Edits to an antibody Fv against a Micromonospora BON domain protein

The surface covered by the binder, an antibody Fv, comprised two helical stretches, an arginine-rich loop and the basic tail of a BON domain-containing protein from Micromonospora. Binding was never measured, and all structures and outcomes here were computed predictions.

Target sequence: MVLPWPFPDDDARPSEPSPTPPGNDDRRIAAEVTQRLNGNRLTRRQRIVVEVQNRVVILGGTVESPDVRLTAGELAWGVHGVADVCNTLRLTNRQRPRR

Starting Fv: VH: EVQLVESGGGLVQPGGSLRLSCAASGFTSGGDEDNWVRQAPGKGLEWVSYILSGGGAQYYADSVKGRFTISRDNAKNSLYLQMNSLRAEDTAVYYCAREEFILSPDGGGVDTMYWGQGTLVTVSS VL: DIVMTQSPLSLPVTPGEPASISCRSSQSLLNPNGNNWLDWYLQKPGQSPQLLIYLASNRASGVPDRFSGSGSGTDFTLKISRVEAEDVGVYYCMQSLDFMTFGQGTRLEIK

Predicted complex (target, then binder):
Amino acid sequence: MVLPWPFPDDDARPSEPSPTPPGNDDRRIAAEVTQRLNGNRLTRRQRIVVEVQNRVVILGGTVESPDVRLTAGELAWGVHGVADVCNTLRLTNRQRPRR
Amino acid sequence: EVQLVESGGGLVQPGGSLRLSCAASGFTSGGDEDNWVRQAPGKGLEWVSYILSGGGAQYYADSVKGRFTISRDNAKNSLYLQMNSLRAEDTAVYYCAREEFILSPDGGGVDTMYWGQGTLVTVSS
Amino acid sequence: DIVMTQSPLSLPVTPGEPASISCRSSQSLLNPNGNNWLDWYLQKPGQSPQLLIYLASNRASGVPDRFSGSGSGTDFTLKISRVEAEDVGVYYCMQSLDFMTFGQGTRLEIK
Repeated sequence: MVLPWPFPDDDARPSEPSPTPPGNDDRRIAAEVTQRLNGNRLTRRQRIVVEVQNRVVILGGTVESPDVRLTAGELAWGVHGVADVCNTLRLTNRQRPRR
Repeated sequence: EVQLVESGGGLVQPGGSLRLSCAASGFTSGGDEDNWVRQAPGKGLEWVSYILSGGGAQYYADSVKGRFTISRDNAKNSLYLQMNSLRAEDTAVYYCAREEFILSPDGGGVDTMYWGQGTLVTVSS
Repeated sequence: DIVMTQSPLSLPVTPGEPASISCRSSQSLLNPNGNNWLDWYLQKPGQSPQLLIYLASNRASGVPDRFSGSGSGTDFTLKISRVEAEDVGVYYCMQSLDFMTFGQGTRLEIK
């Protein structure tokens, strides 16, 4: 990573990332993102898959509206240590009428 | 200590308008999903409206859609309900309610709802 | 829309005795993460509602352990093991999966 790309973090072990198994930060980030999605009224009923690798959050699945997709992305960005969010959520073909 | 205080209720004629305010203080997280809930005299609780913490998504009960508008001013920590075209059936105590989802020290989450003390709106000729 | 139905609507109780309130939803309240989004509230006379139980079975902060919630999916129960005078008021179940819908309320009174 150029510093984030191939250069090591200044506060981390030089040149020793462990990307094969998820790091402790990736597991914490995944858990916190999942908890925020579970707790938010717009996202709690949606089936959203959360994957985290190298502090990048990947959101997958299908959601009911653009508001839900946007909200899920914002919740993921709000977790400490997130480097990026890849929001691949798609809208369903049959959306509920907006209330 | 957290607090929600509603204001702006009063007597208004049918067809009139009122703007309710809810001042929030003491909250420490950004998990603030704000609601208005009302209770007609002698009746049960009825959800009225919801706004997401960023203000980007607003939702309404069918009974008020098109007449009521929820909004937030994050700089003032305030929630508002603009009520237009008021009808007798809108007579109620109006509560603001804030939901927080707070990560707990044990790694789980806690869902908490805070309520204000209510403000009475009377719609009468 | 999710309809919430409570029973009984009126519950006279002798102090010291147990009480039980049933709540049924027209749709499952279980979300994909395995949580039942059903809360219980108490509204004491002249007061705003206060949260007693969240996620079907968790007591809110400060709620005495004589209050307990149970159930899953569409059927839920609030129990009070020994009713005290301060427990008087109206009890509401509320679904919070799809915004909010309240039950009709159960008025608990000391007889």

Numbering ran sequentially along each chain. Binder residues are marked heavy or light, and unmarked residues belong to the target. Each step began from the best design so far, called the parent sequence.

Step 1 changed heavy glycine 55 to serine and light asparagine 33 to leucine. The glycine had no stable contact, and the CDR-L1 asparagine lay against Asn38. Judged against the start, the pair improved predicted binding and was kept. The leucine reached Thr34 as well as Asn38, perhaps covering more of the helix, while the serine grazed Thr71 and Glu74. Neither edit was tested alone.

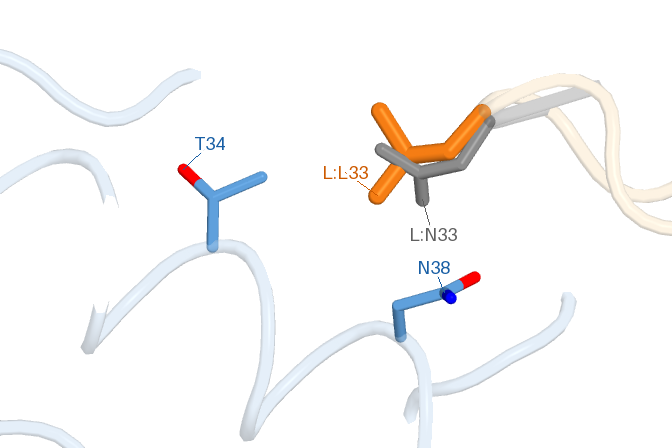
Light asparagine 33 to leucine beside Thr34 and Asn38, with the old side chain gray, the new one orange and target residues blue. Here and below, any dashes link polar atoms that lie close in one sampled model; the description keeps to bonds found in a majority of the models.

Step 2 changed heavy serine 55 to methionine, at the CDR-H2 rim, and light serine 96 to phenylalanine, where CDR-L3 hydrogen-bonded to Arg44 through backbone and side chain. Predicted binding strength shrank, and both were dropped. The methionine met Leu70, and the phenylalanine kept only the backbone bond. Either may have been too bulky.

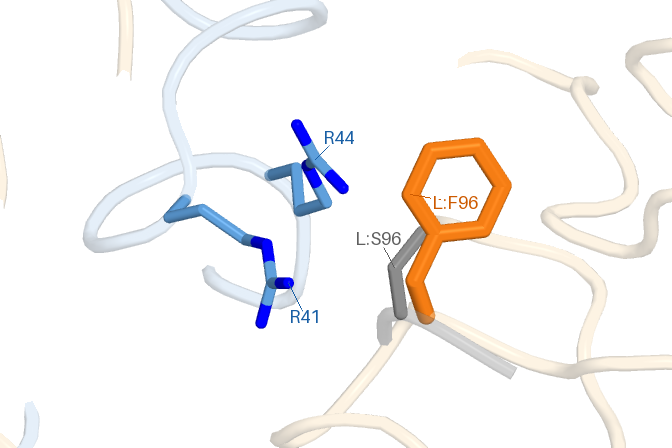
Light serine 96 to phenylalanine, with Arg41 and Arg44.

Step 3 changed heavy glycine 54 to aspartate and light tryptophan 37 to leucine. The glycine had no lasting partner, whereas the tryptophan covered Asn38, Gly39 and Arg44. The edits likely made a far looser binder and were discarded. No reliable pose emerged, so loss of the broad ring was only a plausible cause.

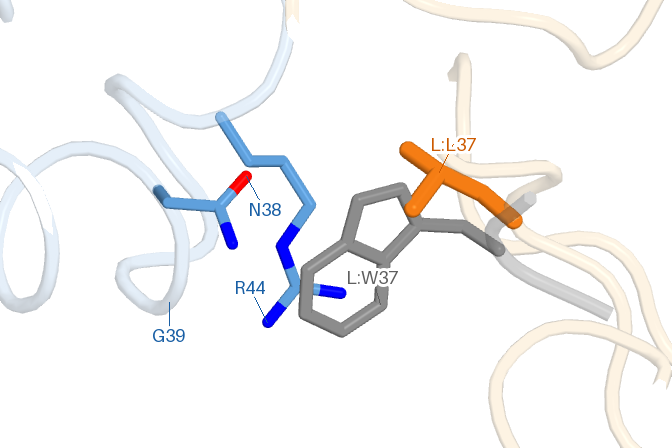
Light tryptophan 37 to leucine, overlaid on the earlier pose with Asn38, Gly39 and Arg44.

Step 4 changed light proline 32 to lysine and light aspartate 98 to isoleucine. The proline rested on Arg45 and Arg47, and the aspartate formed a salt bridge with Arg45. Much weaker binding was computed, and the parent sequence stood. The variant could not be placed with confidence, but a more positive binder may have repelled these arginines.

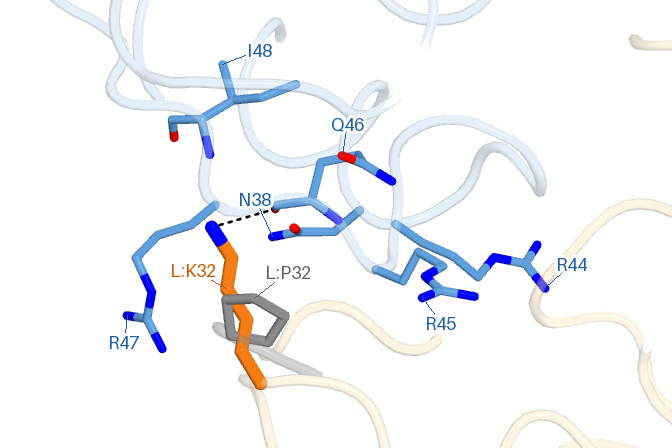
Light proline 32 to lysine, with Arg44, Arg45 and Arg47.

Step 5 changed light proline 32 to glutamate and light leucine 97 to valine, replacing two residues that touched Arg45. The prediction was a far worse binder, which was rejected. Its pose was uncertain, but complementary charge apparently could not replace the original packing.

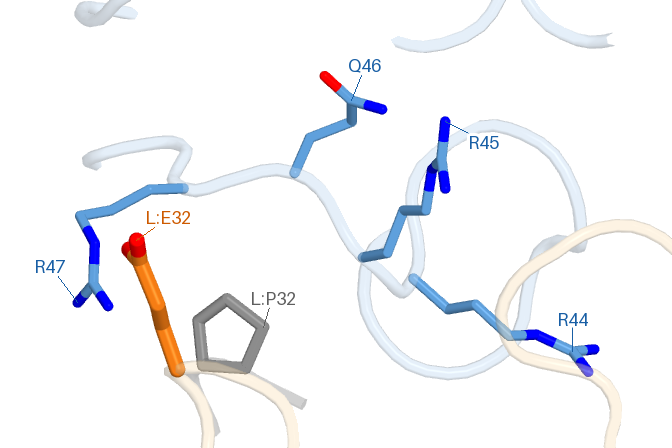
Light proline 32 to glutamate, overlaid on the earlier pose with Arg45 and Arg47.

Step 6 changed light leucine 33 to threonine and light serine 96 to leucine. The former had touched Thr34 and Asn38, the latter Arg44. Against the parent sequence, the pair conferred little change in modelled binding and was not kept. The threonine hydrogen-bonded to Asn38 but left Thr34, and light Leu96 retained the backbone bond to Arg44. Opposing effects may have cancelled.

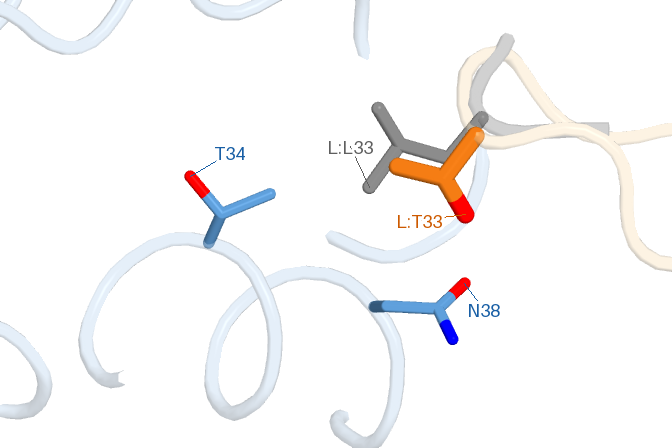
Light leucine 33 to threonine, with Thr34 and Asn38.

Step 7 changed light proline 32 to tyrosine, beside Arg45 and Arg47, and light phenylalanine 99 to glutamine, where the backbone bonded to Arg41. Expected binding strength fell, and neither edit was retained. The tyrosine lay on Gln46 and Arg47, the glutamine only brushed Arg41, and light Trp37 left Gly39, suggesting a disturbed fit around the loop.

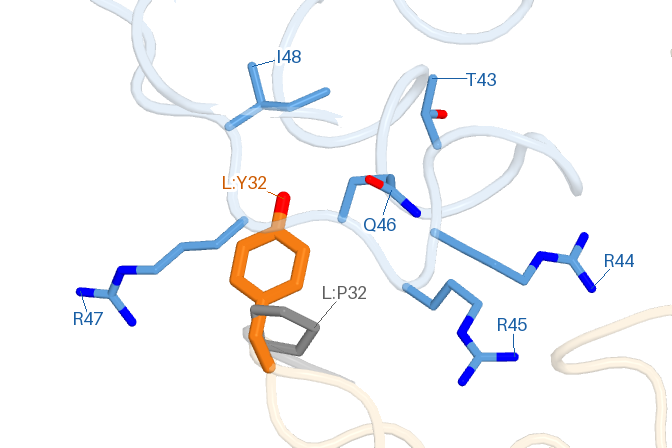
Light proline 32 to tyrosine, with Arg45, Gln46 and Arg47.

Step 8 changed heavy leucine 103 to isoleucine and heavy glycine 108 to serine in CDR-H3. The leucine lay on Gln35 and Arg36, and the glycine skimmed Gln35. Together they likely made a tighter binder and were carried forward. Their own contacts were unchanged and did not explain the gain, although the light Ser96 backbone acquired a bond to Arg41.

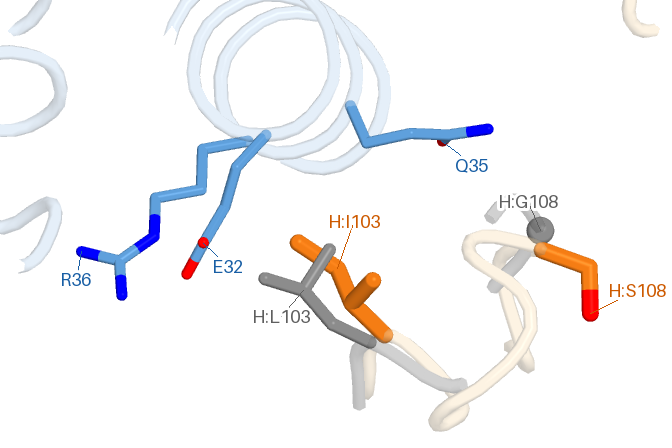
Heavy leucine 103 to isoleucine and heavy glycine 108 to serine, with Glu32, Gln35 and Arg36.

Step 9 changed heavy tyrosine 50 to leucine and light asparagine 31 to serine. The tyrosine touched Arg41, and the asparagine hydrogen-bonded to Asn38 and the Arg44 backbone. Computed binding was essentially unaltered, and the parent sequence remained. The leucine still met Arg41, but the serine scarcely reached its partners. The contacts did not explain this tolerance.

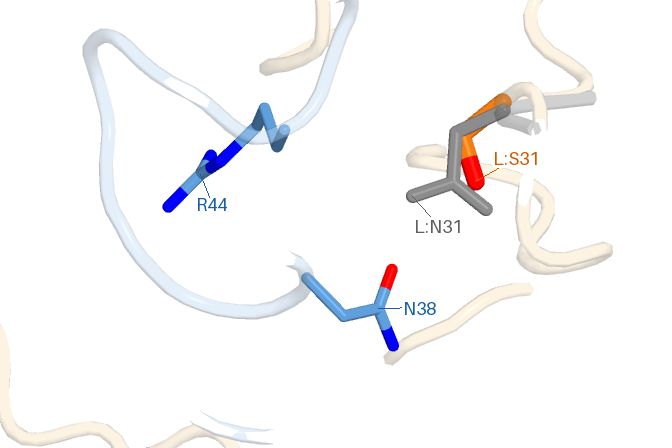
Light asparagine 31 to serine, with Asn38 and Arg44.

Step 10 changed heavy phenylalanine 101 to threonine, over Gly39, and light leucine 33 to threonine, over Thr34 and Asn38. A worse binder was predicted and set aside. Heavy Thr101 hardly reached Gly39, and light Thr33 again traded Thr34 for a bond to Asn38. Smaller side chains probably buried less target surface.

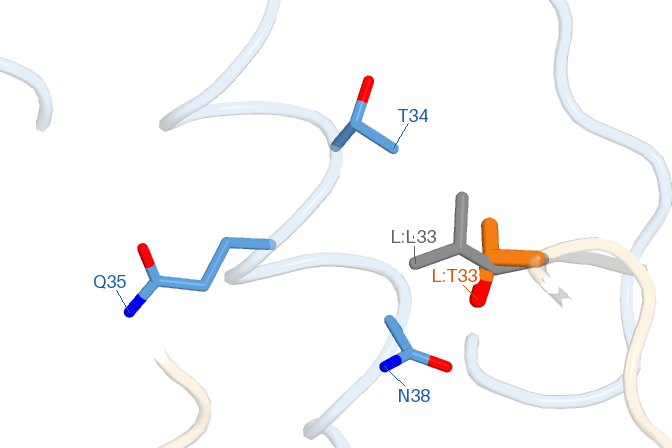
Light leucine 33 to threonine, with Thr34, Gln35 and Asn38.

Step 11 changed light serine 96 to aspartate and light aspartate 98 to phenylalanine. The serine bonded to Arg41 and Arg44, and the aspartate paired with Arg45 and Arg96. The edits conferred diminished predicted binding and were dropped. Light Asp96 formed salt bridges with Arg41 and Arg44, while light Phe98 merely lay against Arg45. The new bridges may not have repaid the cost of burying a charge.

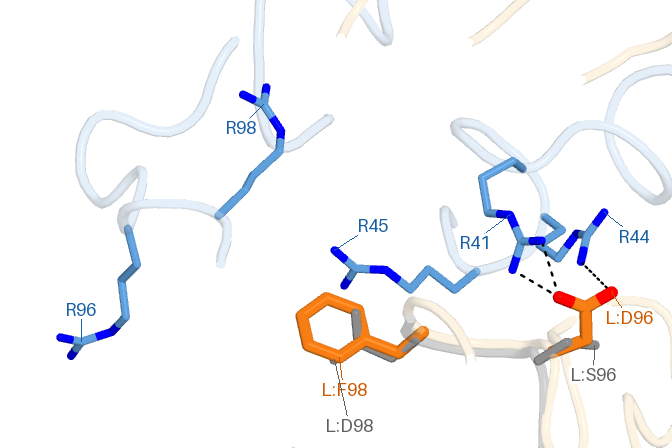
Light serine 96 to aspartate and light aspartate 98 to phenylalanine, with Arg41, Arg44, Arg45 and Arg96.

Step 12 changed only light serine 96 to leucine, at the same site by Arg41 and Arg44. Modelled binding strength grew, and the edit was kept. Just the backbone bond to Arg44 survived there, while heavy Glu33 gained contact with Arg41. The contacts gave no clear cause, though a medium-sized nonpolar side chain may have fitted best. In hindsight, light Thr33 possibly masked this benefit in step 6.

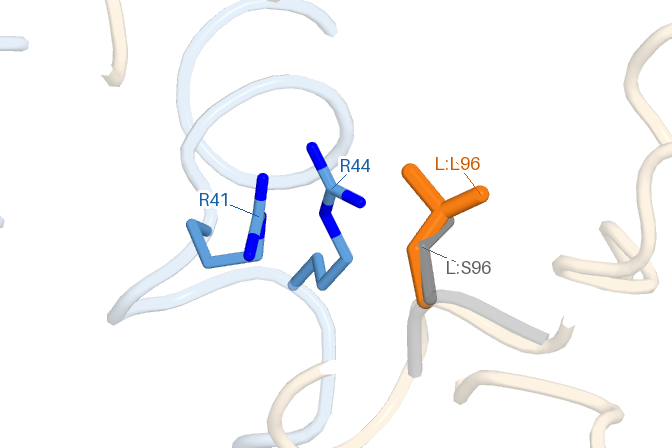
Light serine 96 to leucine, with Arg41 and Arg44.

Step 13 changed heavy leucine 52 to tyrosine and heavy tyrosine 59 to arginine, both CDR-H2 neighbors of Leu42. The pair likely made the binder tighter and entered the parent sequence. Both still touched Leu42. The new tyrosine also reached Thr71 and hydrogen-bonded to Glu74, the arginine formed salt bridges with Glu64 and Asp67, and heavy Ser55 bonded to Thr71. Together, the edits appeared to complement this acidic patch.

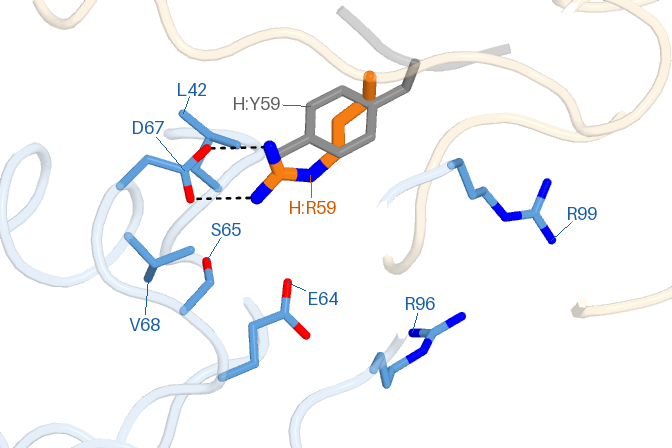
Heavy tyrosine 59 to arginine, with Leu42, Glu64 and Asp67.

Step 14 changed light aspartate 98 to glycine, replacing a salt-bridge partner of Arg45. Computed binding was about the same, and the aspartate stayed. The glycine only grazed Arg41 and Arg45, implying that the bridge contributed little.

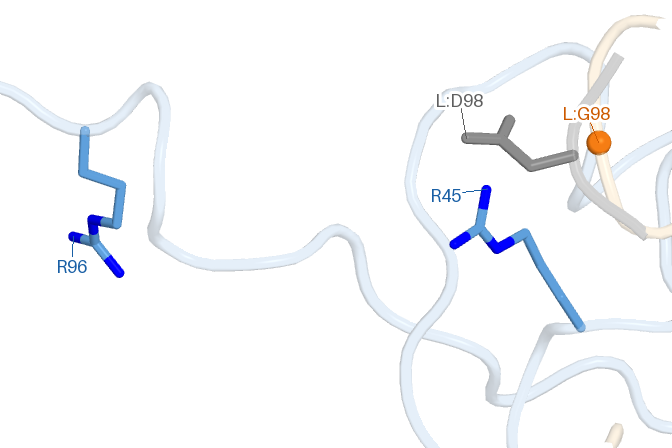
Light aspartate 98 to glycine, with Arg45 and Arg96.

Step 15 changed heavy tyrosine 50 to aspartate and light phenylalanine 99 to arginine. The tyrosine lay on Arg41 and Leu42, the phenylalanine on target Arg99. The prediction was a far worse binder, and both were rejected. The aspartate paired with Arg41, but the new arginine found no stable partner, and heavy Arg59 came close to Arg41. Lost aromatic packing and charge repulsion probably outweighed the added salt bridges.

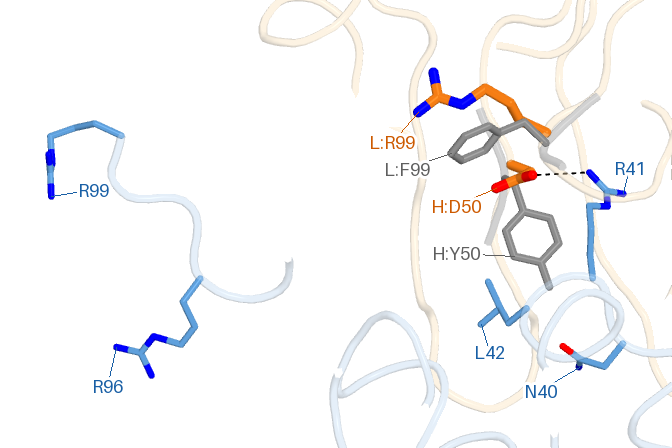
Heavy tyrosine 50 to aspartate and light phenylalanine 99 to arginine, with target Arg41, Leu42 and Arg99.

Step 16 changed light aspartate 98 to phenylalanine, again at the Arg45 bridge. Judged against the parent sequence, it conferred no appreciable change in predicted binding and was not adopted. The ring preserved contact with Arg45 without the charge. This tolerance pointed to light Lys32 and light Asp96 as the likelier liabilities in steps 4 and 11.

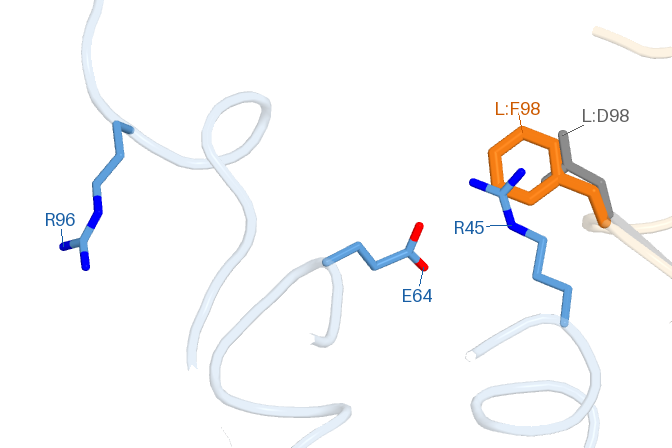
Light aspartate 98 to phenylalanine, with Arg45, Glu64 and Arg96.

Step 17 changed heavy serine 108 to asparagine and light asparagine 31 to tyrosine. The former skimmed Gln35, and the latter bonded to Asn38 and the Arg44 backbone. Expected binding strength shrank, and both were dropped. Heavy Asn108 made no lasting contact. The tyrosine lay on Arg44 and bonded to the Arg45 backbone, but light Pro32 lost Arg45 and Arg47, perhaps displaced by the ring.

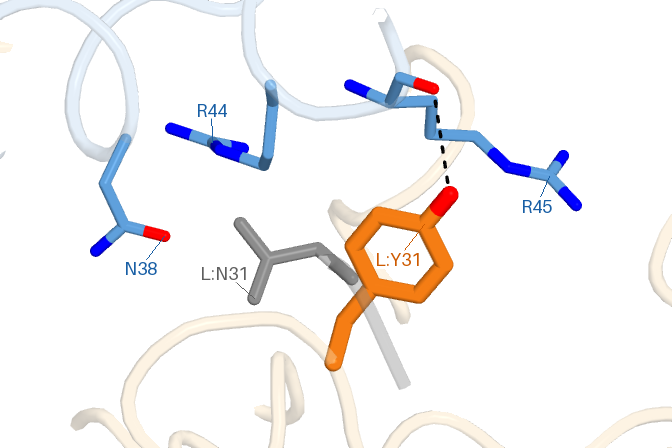
Light asparagine 31 to tyrosine, with Asn38, Arg44 and Arg45.

Step 18 changed light asparagine 31 to aspartate, at the same contacts with Asn38 and Arg44. This likely made a looser binder and was not kept. The Asn38 bond persisted, but the Arg44 backbone bond and the light Pro32 contacts disappeared. Aspartate lacks the amide hydrogen-bond donor, but since serine was tolerated in step 9, a shift of CDR-L1 seemed the better explanation.

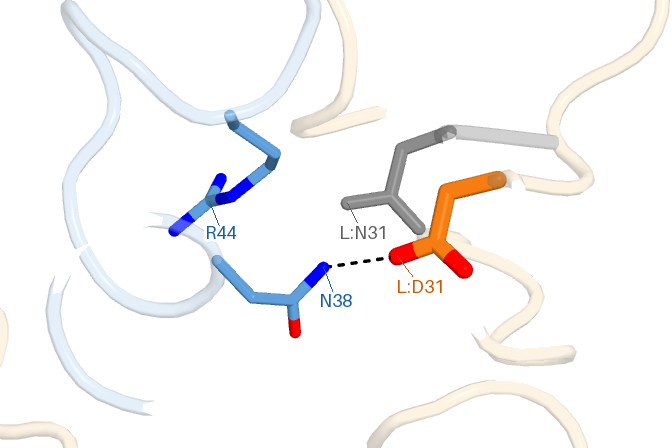
Light asparagine 31 to aspartate, with Asn38 and Arg44.

The best design was that of step 13, with a confidently modelled interface and far better predicted binding than the start. It carried heavy Tyr52, Ser55, Arg59, Ile103 and Ser108, and light Leu33 and Leu96.

Final Fv: VH: EVQLVESGGGLVQPGGSLRLSCAASGFTSGGDEDNWVRQAPGKGLEWVSYIYSGSGAQRYADSVKGRFTISRDNAKNSLYLQMNSLRAEDTAVYYCAREEFIISPDGSGVDTMYWGQGTLVTVSS VL: DIVMTQSPLSLPVTPGEPASISCRSSQSLLNPLGNNWLDWYLQKPGQSPQLLIYLASNRASGVPDRFSGSGSGTDFTLKISRVEAEDVGVYYCMQLLDFMTFGQGTRLEIK

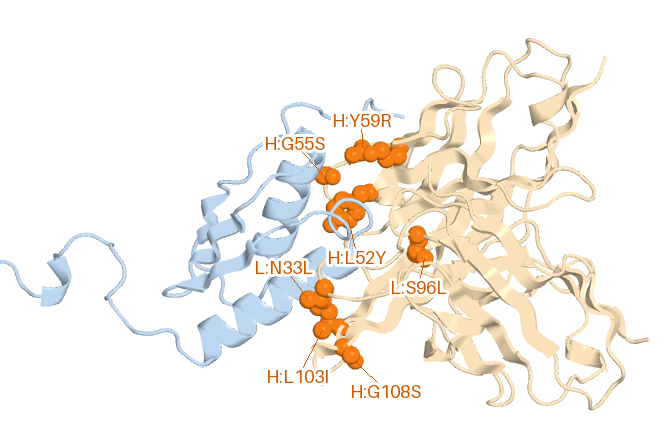
The final complex, with the target pale blue, the binder pale orange and side chains that differ from the start as orange spheres.

Overall, the predictions favored hydrogen-bond donors and positive charge toward Glu64, Asp67 and Glu74, supplied jointly by heavy Tyr52 and heavy Arg59. From Thr34 to Gly39, they favored nonpolar cover by heavy Phe101, heavy Ile103, light Leu33 and light Trp37, although this evidence came from paired edits. At the arginine-rich loop, the unedited heavy Glu99 paired with Arg41 and Arg44, and the preferred light residues were leucine at 96, proline at 32 and a small neutral polar residue at 31. Light position 98 was permissive. The predictions argued against removing several large nonpolar contacts at once, and against adding charge of either sign around the loop, even where new salt bridges formed.